# Antibody edits against the ATP synthase F1 delta/epsilon subunit N-terminal domain-containing protein of unclassified Candidatus Omnitrophota

Target sequence: MPIINIISIHKVIYKGRAESIILPGDTGVFEVMAFHKNIMSRLLRGNIEVDGTHFPIARGVVKVEGNTVTAVVEEE

Starting antibody Fv, numbered sequentially along each chain (H: marks heavy-chain residues, L: light-chain residues, and target residues have no prefix): VH: EVKLVESGGGLVKPGGSLKLSCAASGFTFSDYRMSWVRQTPEKRLEWVATIFRRGKTIYSLDSVKGRFTFFRDNARNTLYLQMSSLRSEDTAMYFCSRANVGHSLEYWGQGTLVTVSS VL: DVLMTQTPLSLPVGLGDQASISCRSSQSLDEDNGIYSVEWYLQKPGQSPKLLIYKISDRFSGVPDRFSGSGSGTDFTLKISRVEAEDLGVYYCFQVGVDTNTFGGGTKLEIK

Co-folded model of the target and the binder:
Amino acid sequence: MPIINIISIHKVIYKGRAESIILPGDTGVFEVMAFHKNIMSRLLRGNIEVDGTHFPIARGVVKVEGNTVTAVVEEE
Amino acid sequence: EVKLVESGGGLVKPGGSLKLSCAASGFTFSDYRMSWVRQTPEKRLEWVATIFRRGKTIYSLDSVKGRFTFFRDNARNTLYLQMSSLRSEDTAMYFCSRANVGHSLEYWGQGTLVTVSS
Amino acid sequence: DVLMTQTPLSLPVGLGDQASISCRSSQSLDEDNGIYSVEWYLQKPGQSPKLLIYKISDRFSGVPDRFSGSGSGTDFTLKISRVEAEDLGVYYCFQVGVDTNTFGGGTKLEIK
């Protein structure tokens, strides 16, 4: 069960557990679930989707490491 | 309008079983996490469990694990709580609530009373 | 489990007075195994609890701006700037954590 942290320069936008995290990566939209490989990716304008809830962003970076997904973003 | 209606409460002896239901309407049930919260006779609130949208992921109090089973029927817009091996400390008003992904309990039902007594 | 210690247990106030309710968590906001958020609920007599404040300081829809939440670390506060009769009832803080969620013991707001 991944833990997702969505952080901007000023605040934590979201922190919690989720079954599915969909990310607007620079090489395409991708989904993080349990047991995802470790990656780093740029994030484009779009939505981070946490179990169906949309968090709009302008840009960012994401790191998937172990069971933790950390996205540092600029809000839309 | 969001509406949650709990049912199935009653009086049972210790060691007994009950099945609670929460009928949901006014929103897309399968889009939301659902929670059970109970209020003891001393007015203490206890979060009991949260079940995720698809019913596969459940987080609950340790004291109810192995005794309470949580499930949902998204086709019937109904949340369930099967209680077994009931104890006197399970006596409470049981509420269902619609939760967002941040576990904020935005809407609550009226509750159903469970009394466990000899 | 994270313990939420709520004070005072009872808070008598006059109408129009400011009220302040405290909640202290046994684990800190932003620790790896700590709490993620703190929320506040009001239960009026004969009613189900209702959400007032989430994410420490955000007011839920329809909640008057006389309600404000604040806090960091282990210390969290709900303030009511001008108490009205409709504000009477029991206030509960609520922590959202890694695996479990915990209510505080409640604070009864009542008129002197």
């Amino acid at each position: 069960m991944p833990i997702i942290n969505i952080i901007s320069i000023h605040k934590v936008i979201y922190k919690g557990r989720a079954e599915s995290i969909i990310l607007p990566g620079d090489t395409g939209v991708f989904e993080v679930m349990a047991f995802h490989k470790n990656i780093m990716s740029r994030l484009l304008r779009g939505n981070i989707e946490v179990d169906g809830t949309h968090f709009p962003i302008a840009r960012g970076v994401v790191k998937v490491e172990g069971n933790t997904v950390t996205a540092v973003v600029e809000e839309e | 309008e969001v509406k949650l209606v709990e049912s199935g409460g009653g009086l049972v002896k210790p060691g007994g079983s009950l099945k609670l239901s929460c009928a949901a309407s006014g929103f897309t049930f399968s889009d939301y996490r659902m929670s059970w919260v109970r209020q003891t006779p001393e007015k203490r609130l206890e979060w009991v469990a949260t079940i995720f949208r698809r019913g596969k992921t459940i987080y609950s109090l340790d004291s109810v694990k192995g005794r309470f089973t949580f499930f949902r029927d998204n086709a019937r817009n109904t949340l369930y709580l099967q209680m077994s091996s009931l104890r006197s400390e399970d006596t409470a008003m049981y509420f269902c609530s619609r939760a967002n992904v941040g576990h904020s309990l935005e809407y609550w039902g009226q509750g159903t009373l469970v009394t466990v007594s000899s | 489990d994270v313990l939420m210690t709520q004070t005072p247990l009872s808070l008598p106030v006059g109408l129009g007075d400011q009220a302040s309710i405290s909640c202290r968590s046994s684990q800190s906001l932003d620790e790896d195994n700590g709490i993620y958020s703190v929320e506040w609920y009001l239960q009026k007599p004969g009613q189900s609890p209702k959400l007032l404040i989430y994410k420490i300081s955000d007011r839920f829809s329809g909640v008057p701006d006389r309600f404000s939440g604040s806090g960091s670390g282990t210390d969290f506060t709900l303030k009511i700037s001008r108490v009205e009769a409709e504000d009477l009832g029991v206030y509960y803080c609520f922590q959202v954590g890694v695996d479990t969620n915990t209510f505080g013991g409640g604070t009864k707001l009542e008129i002197k």

Every structure here, and every gain, loss or tie, is computed rather than measured.

## H:R53Y, H:K56R and H:T57K

The first candidate edits three CDR-H2 residues. H:Arg53 rests on target Asp51 and hydrogen-bonds to its backbone, H:Lys56 grazes Glu19, and H:Thr57 lies against Met1 and Glu19, hydrogen-bonding to the latter.

Computed binding goes down sharply, and the starting design remains the current lead. No reliable pose emerges. Disturbing the contacts with both Asp51 and Glu19 may be too much at once.

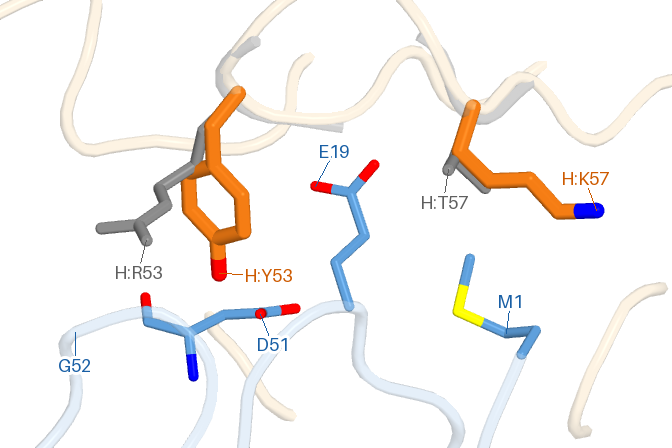
H:R53Y and H:T57K overlaid on the earlier pose near Met1, Glu19 and Asp51, with old side chains gray, new ones orange and target residues blue. Only one of the repeated predictions is pictured each time, with dashes for its possible hydrogen bonds; the description keeps to bonds found in a majority of the models.

## H:V101P

In CDR-H3, H:Val101 sits against Tyr14 and Thr53, and its backbone hydrogen-bonds to Tyr14.

The modelled interaction gets stronger, making this candidate the current lead. Proline gives up the hydrogen bond but touches Val50 and Phe55 as well as Tyr14 and Thr53. Its compact ring probably suits this largely nonpolar patch and may also stiffen the loop.

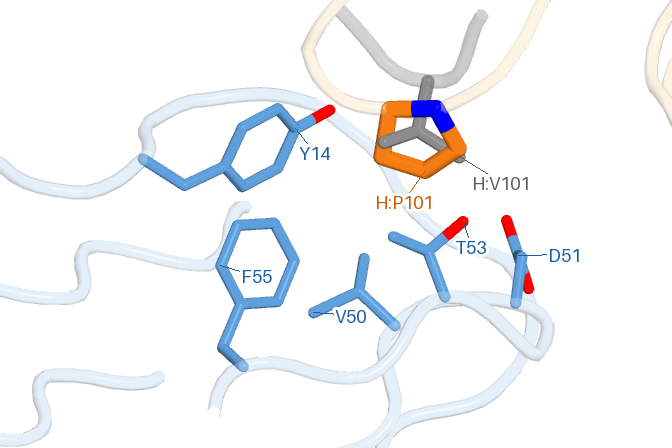
H:V101P with Tyr14, Val50, Thr53 and Phe55.

## H:K56R

This edit keeps the positive charge of H:Lys56, which only brushes Glu19.

Computed binding holds about level, and the edit is not kept. Arginine makes equally little contact with Glu19, which probably explains the tie.

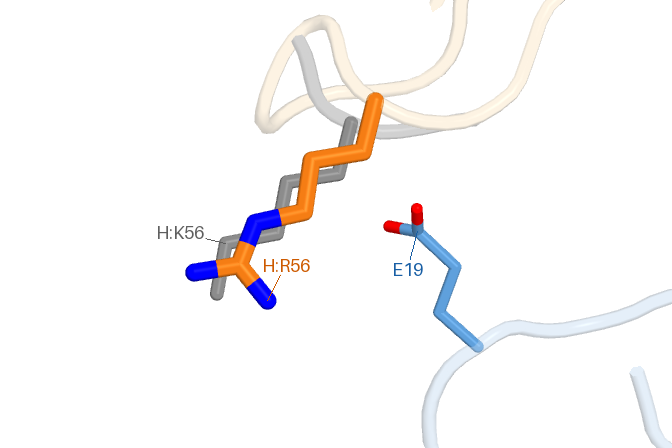
H:K56R beside Glu19.

## H:R53N and H:Y59W

H:Arg53 leans on Asp51 and bonds to its backbone. H:Tyr59, also in CDR-H2, lies against Arg17 and hydrogen-bonds to it.

The modelled interaction gets much weaker. Asparagine keeps the backbone bond but loses the packing, while tryptophan touches Met1 and Arg17 without a hydrogen bond. Arg17 also loses its contact with H:Phe52 and its salt bridge to L:Asp99. The bulkier ring may unsettle Arg17, though either edit could be responsible.

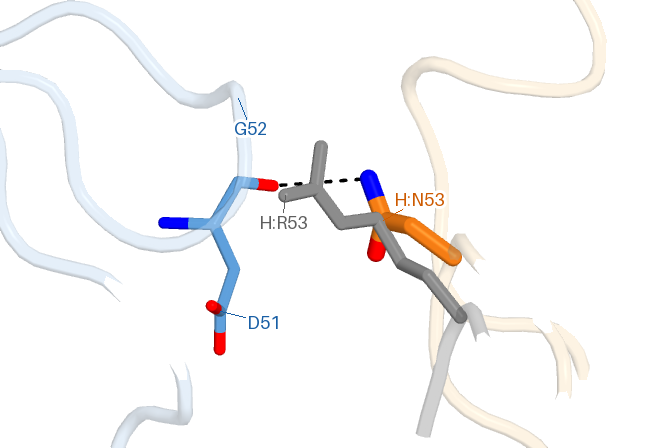
H:R53N near Asp51 and Gly52.

## H:Y59L

Leucine replaces H:Tyr59, removing the ring and hydroxyl that meet Arg17.

Computed binding is essentially unchanged, and the current lead stands. Leucine hardly reaches Arg17, and L:Lys55 loses a hydrogen bond to the Ile13 backbone. Both contacts appear dispensable, a reminder that a visible hydrogen bond need not contribute much.

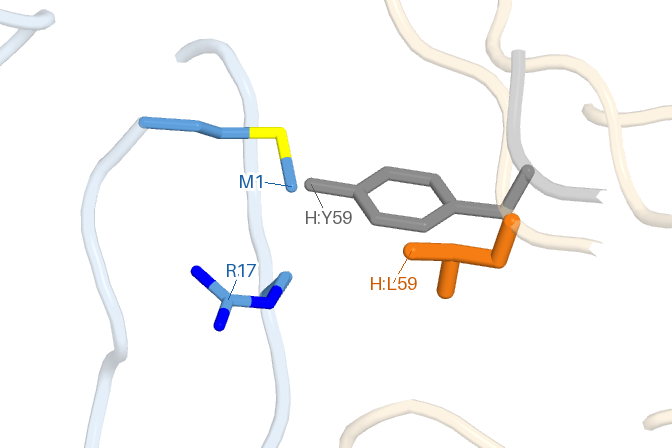
H:Y59L near Met1 and Arg17.

## H:R33N, H:Y59F and L:D99E

H:Arg33 in CDR-H1 forms a salt bridge with Asp51 and a hydrogen bond to the Arg17 backbone. H:Tyr59 bonds to Arg17, and L:Asp99 in CDR-L3 pairs with its charge.

Computed binding goes down steeply, with no dependable pose. Since H:Tyr59 has proved replaceable, suspicion falls on the two salt bridges: asparagine has no charge, and glutamate changes the acid's reach.

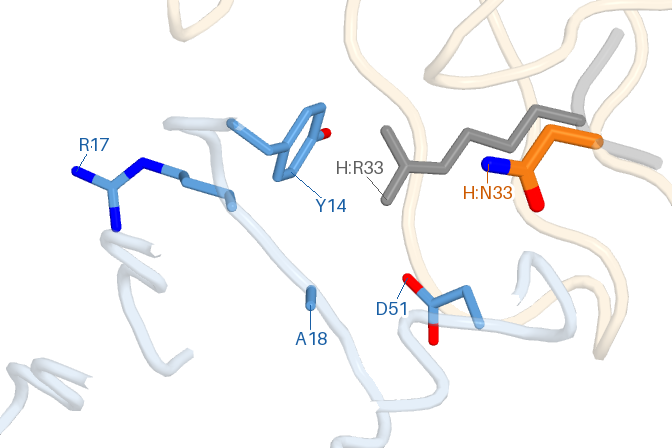
H:R33N with Tyr14, Arg17 and Asp51.

## H:R33Y and H:Y59W

Aromatic rings replace H:Arg33, which links Asp51 to the Arg17 backbone, and H:Tyr59, which contacts Arg17.

A far weaker modelled interaction follows, and the antibody cannot be placed with confidence. Tyrosine cannot form the Asp51 salt bridge, but tryptophan also featured in an earlier loss, so the cause is uncertain.

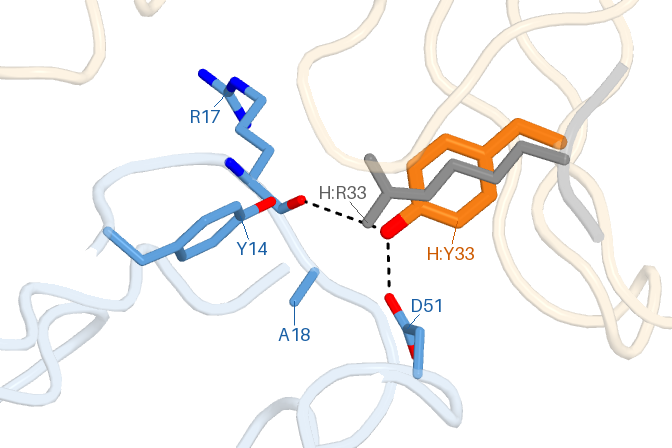
H:R33Y near Tyr14, Arg17 and Asp51.

## H:R33L, L:K55R and L:D99E

H:Arg33 and L:Asp99 supply the salt bridges to Asp51 and Arg17. L:Lys55 in CDR-L2 touches Ile13 and bonds to its backbone, close to the like-charged Lys11.

Computed binding drops a long way, leaving no trustworthy pose. Leucine can make neither of H:Arg33's polar contacts, a plausible cause, though the light-chain edits may contribute.

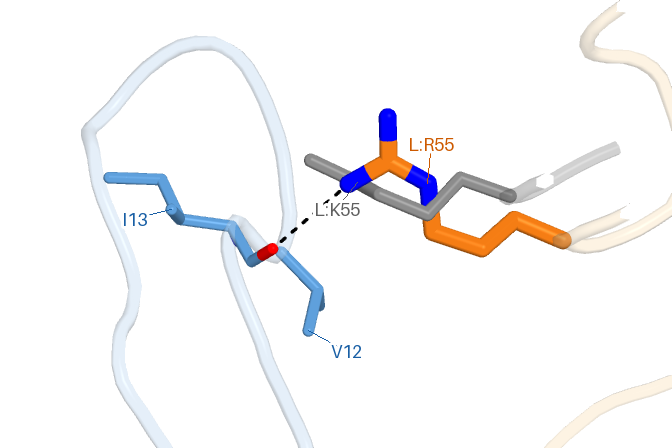
L:K55R beside Val12 and Ile13.

## H:F52K

H:Phe52 in CDR-H2 lies against both Arg17 and Glu19.

This single edit makes the modelled interaction much weaker, and no convincing pose remains. Lysine might seem a partner for Glu19, but it would also bring positive charge near Arg17. A flat, neutral ring probably serves better against the carbon stems of these oppositely charged residues.

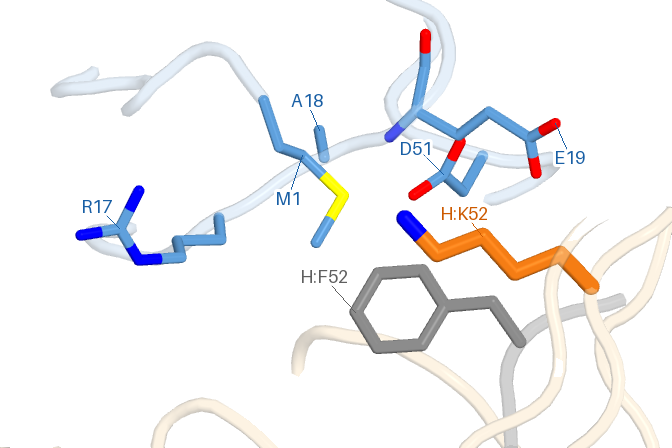
H:F52K among Met1, Arg17, Glu19 and Asp51.

## H:R33Y, L:D30R and L:Y36R

Two CDR-L1 edits accompany the replacement of H:Arg33, the partner of Asp51 and the Arg17 backbone. L:Asp30 has no lasting target contact, and L:Tyr36 rests on Lys15.

Computed binding goes down heavily, and the pose is unresolved. Besides the loss of the salt bridge, added positive charge near Lys15 could be repulsive.

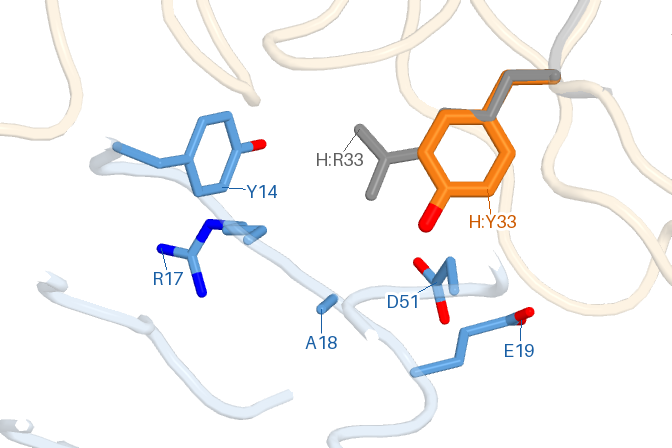
H:R33Y overlaid on the earlier pose, near Tyr14, Arg17 and Asp51.

## H:D31N, H:F52L and L:D99G

H:Asp31 skims Asp51, H:Phe52 lies on Arg17 and Glu19, and L:Asp99 forms a salt bridge with Arg17.

The candidate shows a large fall in computed binding and has no reliable pose. Arg17 stands to lose both an aromatic neighbour and a countercharge, which may outweigh any relief from removing an acid near Asp51.

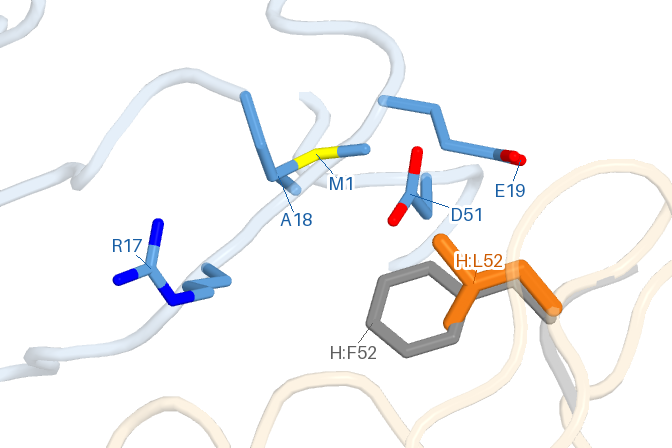
H:F52L overlaid on the earlier pose, near Met1, Arg17 and Glu19.

## H:R54Y and L:V98W

H:Arg54 in CDR-H2 lightly touches Glu19 and Met33. L:Val98 in CDR-L3 hydrogen-bonds to Arg17 through its own backbone.

The modelled interaction weakens greatly, and the complex has no well-defined arrangement. Either new ring could crowd the interface.

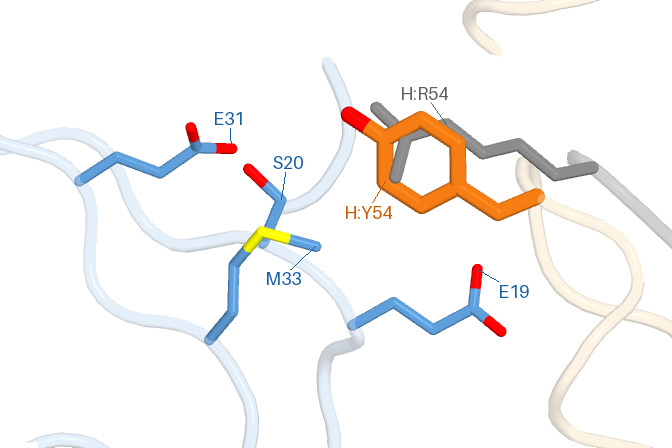
H:R54Y near Glu19, Ser20, Glu31 and Met33.

## L:V98Y

Here L:Val98, with its backbone bond to Arg17, is edited alone.

Down goes computed binding, by a wide margin. Tyrosine reaches Ile3 and Gly16, but the bond to Arg17 disappears. A large ring probably shifts the backbone, which would also fit the tryptophan result: a side chain can matter even when the main chain makes the contact.

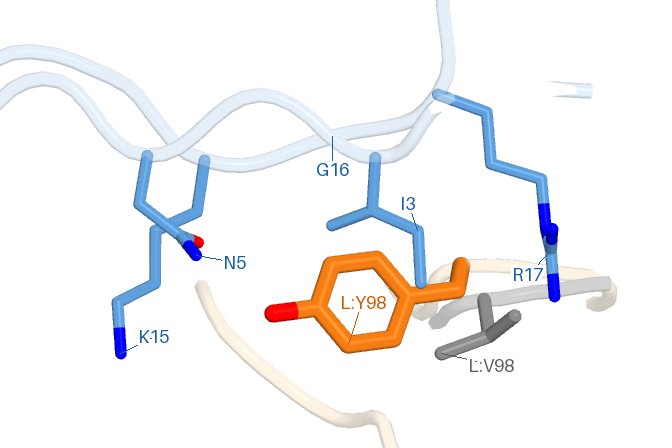
L:V98Y with Ile3, Lys15, Gly16 and Arg17.

## H:R54K, H:I58A and H:G102I

H:Arg54 grazes Glu19 and Met33, H:Ile58 makes no consistent contact, and H:Gly102 in CDR-H3 just reaches Tyr14.

Computed binding goes up, and all three edits enter the current lead. Isoleucine covers Thr53 and Phe55, lysine settles against Glu19, and alanine stays clear of the target. The H:Arg53 backbone gains a hydrogen bond to Glu19 as H:Thr57 loses its contacts there. Fuller nonpolar packing and a better fit around Glu19 are both plausible reasons, but no edit is isolated.

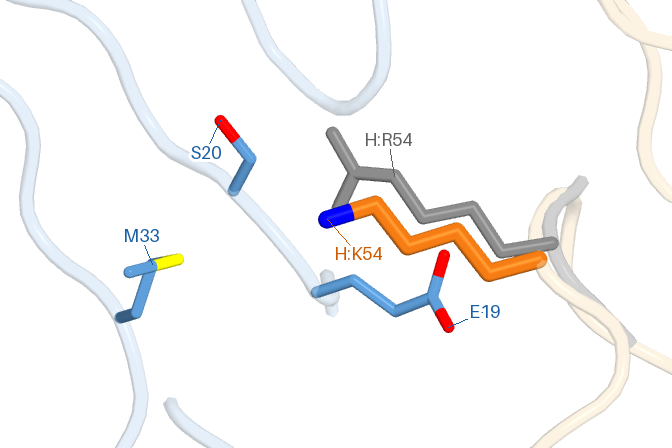
H:R54K near Glu19, Ser20 and Met33.

## H:R33Y, H:Y59W and L:V98T

All three original residues hydrogen-bond to Arg17, and H:Arg33 also pairs with Asp51.

Against the current lead, the modelled interaction is far weaker, with no credible pose. The heavy-chain pair has already brought a similar loss, so little can be inferred about threonine.

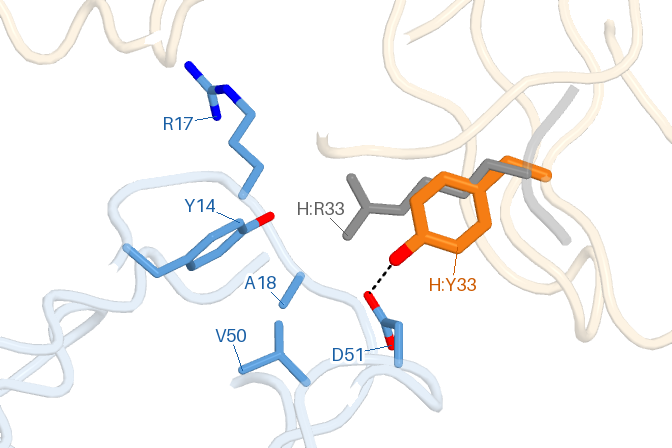
H:R33Y with Tyr14, Arg17, Val50 and Asp51.

## H:K56R and H:T57I

In the current lead, H:Lys56 has no persistent target contact and H:Thr57 rests on Met1.

The modelled interaction gets stronger, and both edits are carried forward. Arginine lies against Met1 and Glu19, bonding to Glu19 through its own backbone, while isoleucine only brushes Met1. Elsewhere H:Arg33 gains a bond to Tyr14, H:Pro101 packs against Phe55 and L:Val98 meets Ile3, while H:Tyr59 leaves Arg17 and L:Tyr36 leaves Gly16. H:K56R alone was neutral earlier, so any benefit from it probably depends on the surrounding edits.

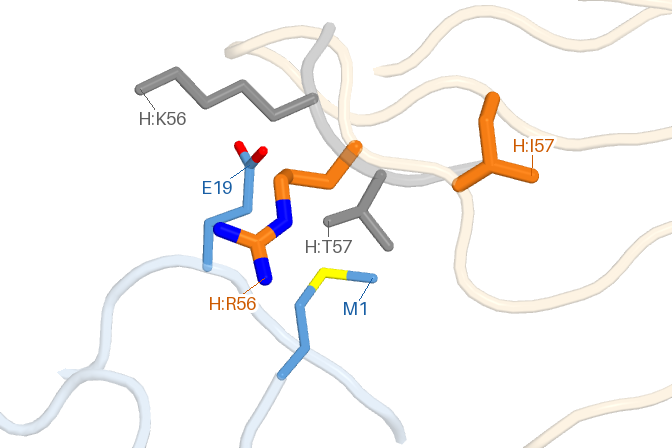
H:K56R and H:T57I near Met1 and Glu19, with the old binder overlaid on the new pose.

## H:R33Y and H:Y59D

H:Arg33 now engages Tyr14, the Arg17 backbone and Asp51, whereas H:Tyr59 has no stable contact.

Computed binding goes down. Tyrosine touches Asp51 and hydrogen-bonds to it, but the salt bridge and the bonds to Tyr14 and Arg17 are gone. Aspartate stays off the target, so the loss of arginine is the likelier cause.

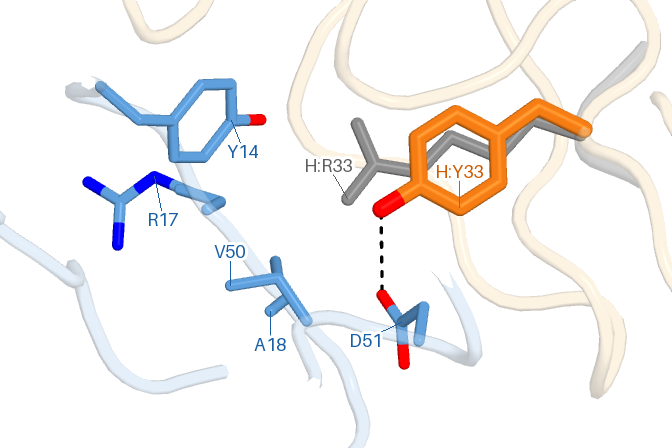
H:R33Y among Tyr14, Arg17, Val50 and Asp51.

## H:R33Y and H:N100T

H:Arg33 holds the same three partners, and H:Asn100 in CDR-H3 grazes Thr53.

The result is a weaker modelled interaction. Tyrosine again engages only Asp51, and threonine barely meets Thr53. H:Arg53 picks up a salt bridge to Asp51, but it and H:Arg56 lose their backbone bonds to Glu19, and H:Pro101 slips off Phe55. A substitute charge pair apparently cannot make up for these losses.

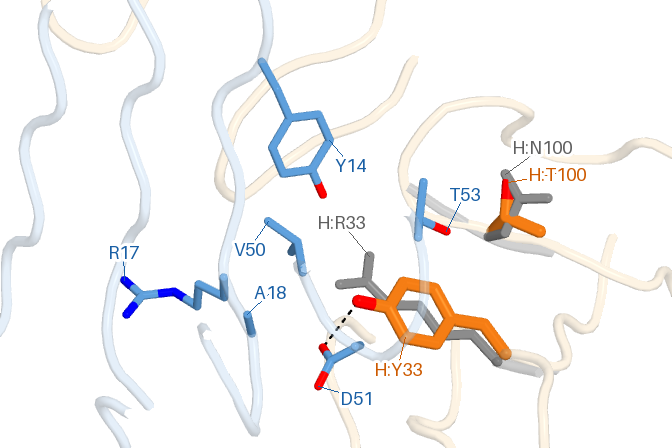
H:R33Y and H:N100T with Tyr14, Arg17, Asp51 and Thr53.

## What this target asks of a binder

The best design carries H:R54K, H:K56R, H:T57I, H:I58A, H:V101P and H:G102I. Its computed binding is far above the starting design's, and its interface is predicted with confidence.

Its sequence: VH: EVKLVESGGGLVKPGGSLKLSCAASGFTFSDYRMSWVRQTPEKRLEWVATIFRKGRIAYSLDSVKGRFTFFRDNARNTLYLQMSSLRSEDTAMYFCSRANPIHSLEYWGQGTLVTVSS VL: DVLMTQTPLSLPVGLGDQASISCRSSQSLDEDNGIYSVEWYLQKPGQSPKLLIYKISDRFSGVPDRFSGSGSGTDFTLKISRVEAEDLGVYYCFQVGVDTNTFGGGTKLEIK

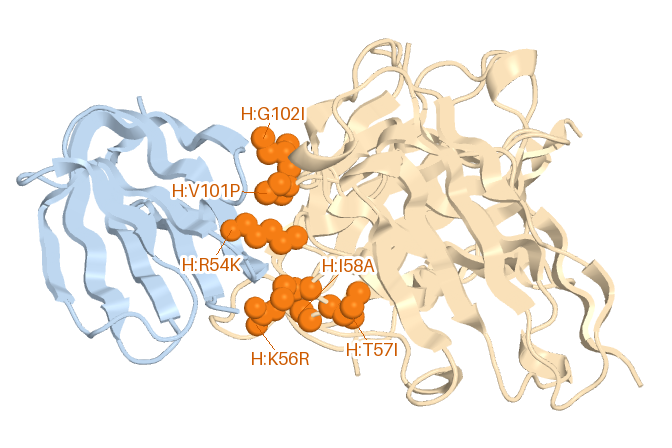
The whole final complex, with the target pale blue, the binder pale orange and the changed side chains as orange spheres.

The predictions favor a polar centre built on H:Arg33, which links Asp51, Tyr14 and the Arg17 backbone. Every candidate replacing it loses computed binding, though none edits it alone. Around Arg17 they favor the neutral ring of H:Phe52, the acid of L:Asp99 (also never edited alone) and a modest side chain such as L:Val98.

They also favor nonpolar residues, H:Pro101 and H:Ile102, over the patch formed by Tyr14, Val50, Thr53 and Phe55. Glu19 is held by backbone hydrogen bonds from H:Arg53, H:Lys54 and H:Arg56, so loop shape probably matters there alongside charge. H:Tyr59 appears dispensable, at least in exchange for leucine.

The clearest things to avoid are lysine at H:52 and a large aromatic ring at L:98. On less direct evidence, the predictions also disfavor uncharged residues at H:33, replacing H:Arg53, tryptophan at H:59 and extra positive charge near Lys15.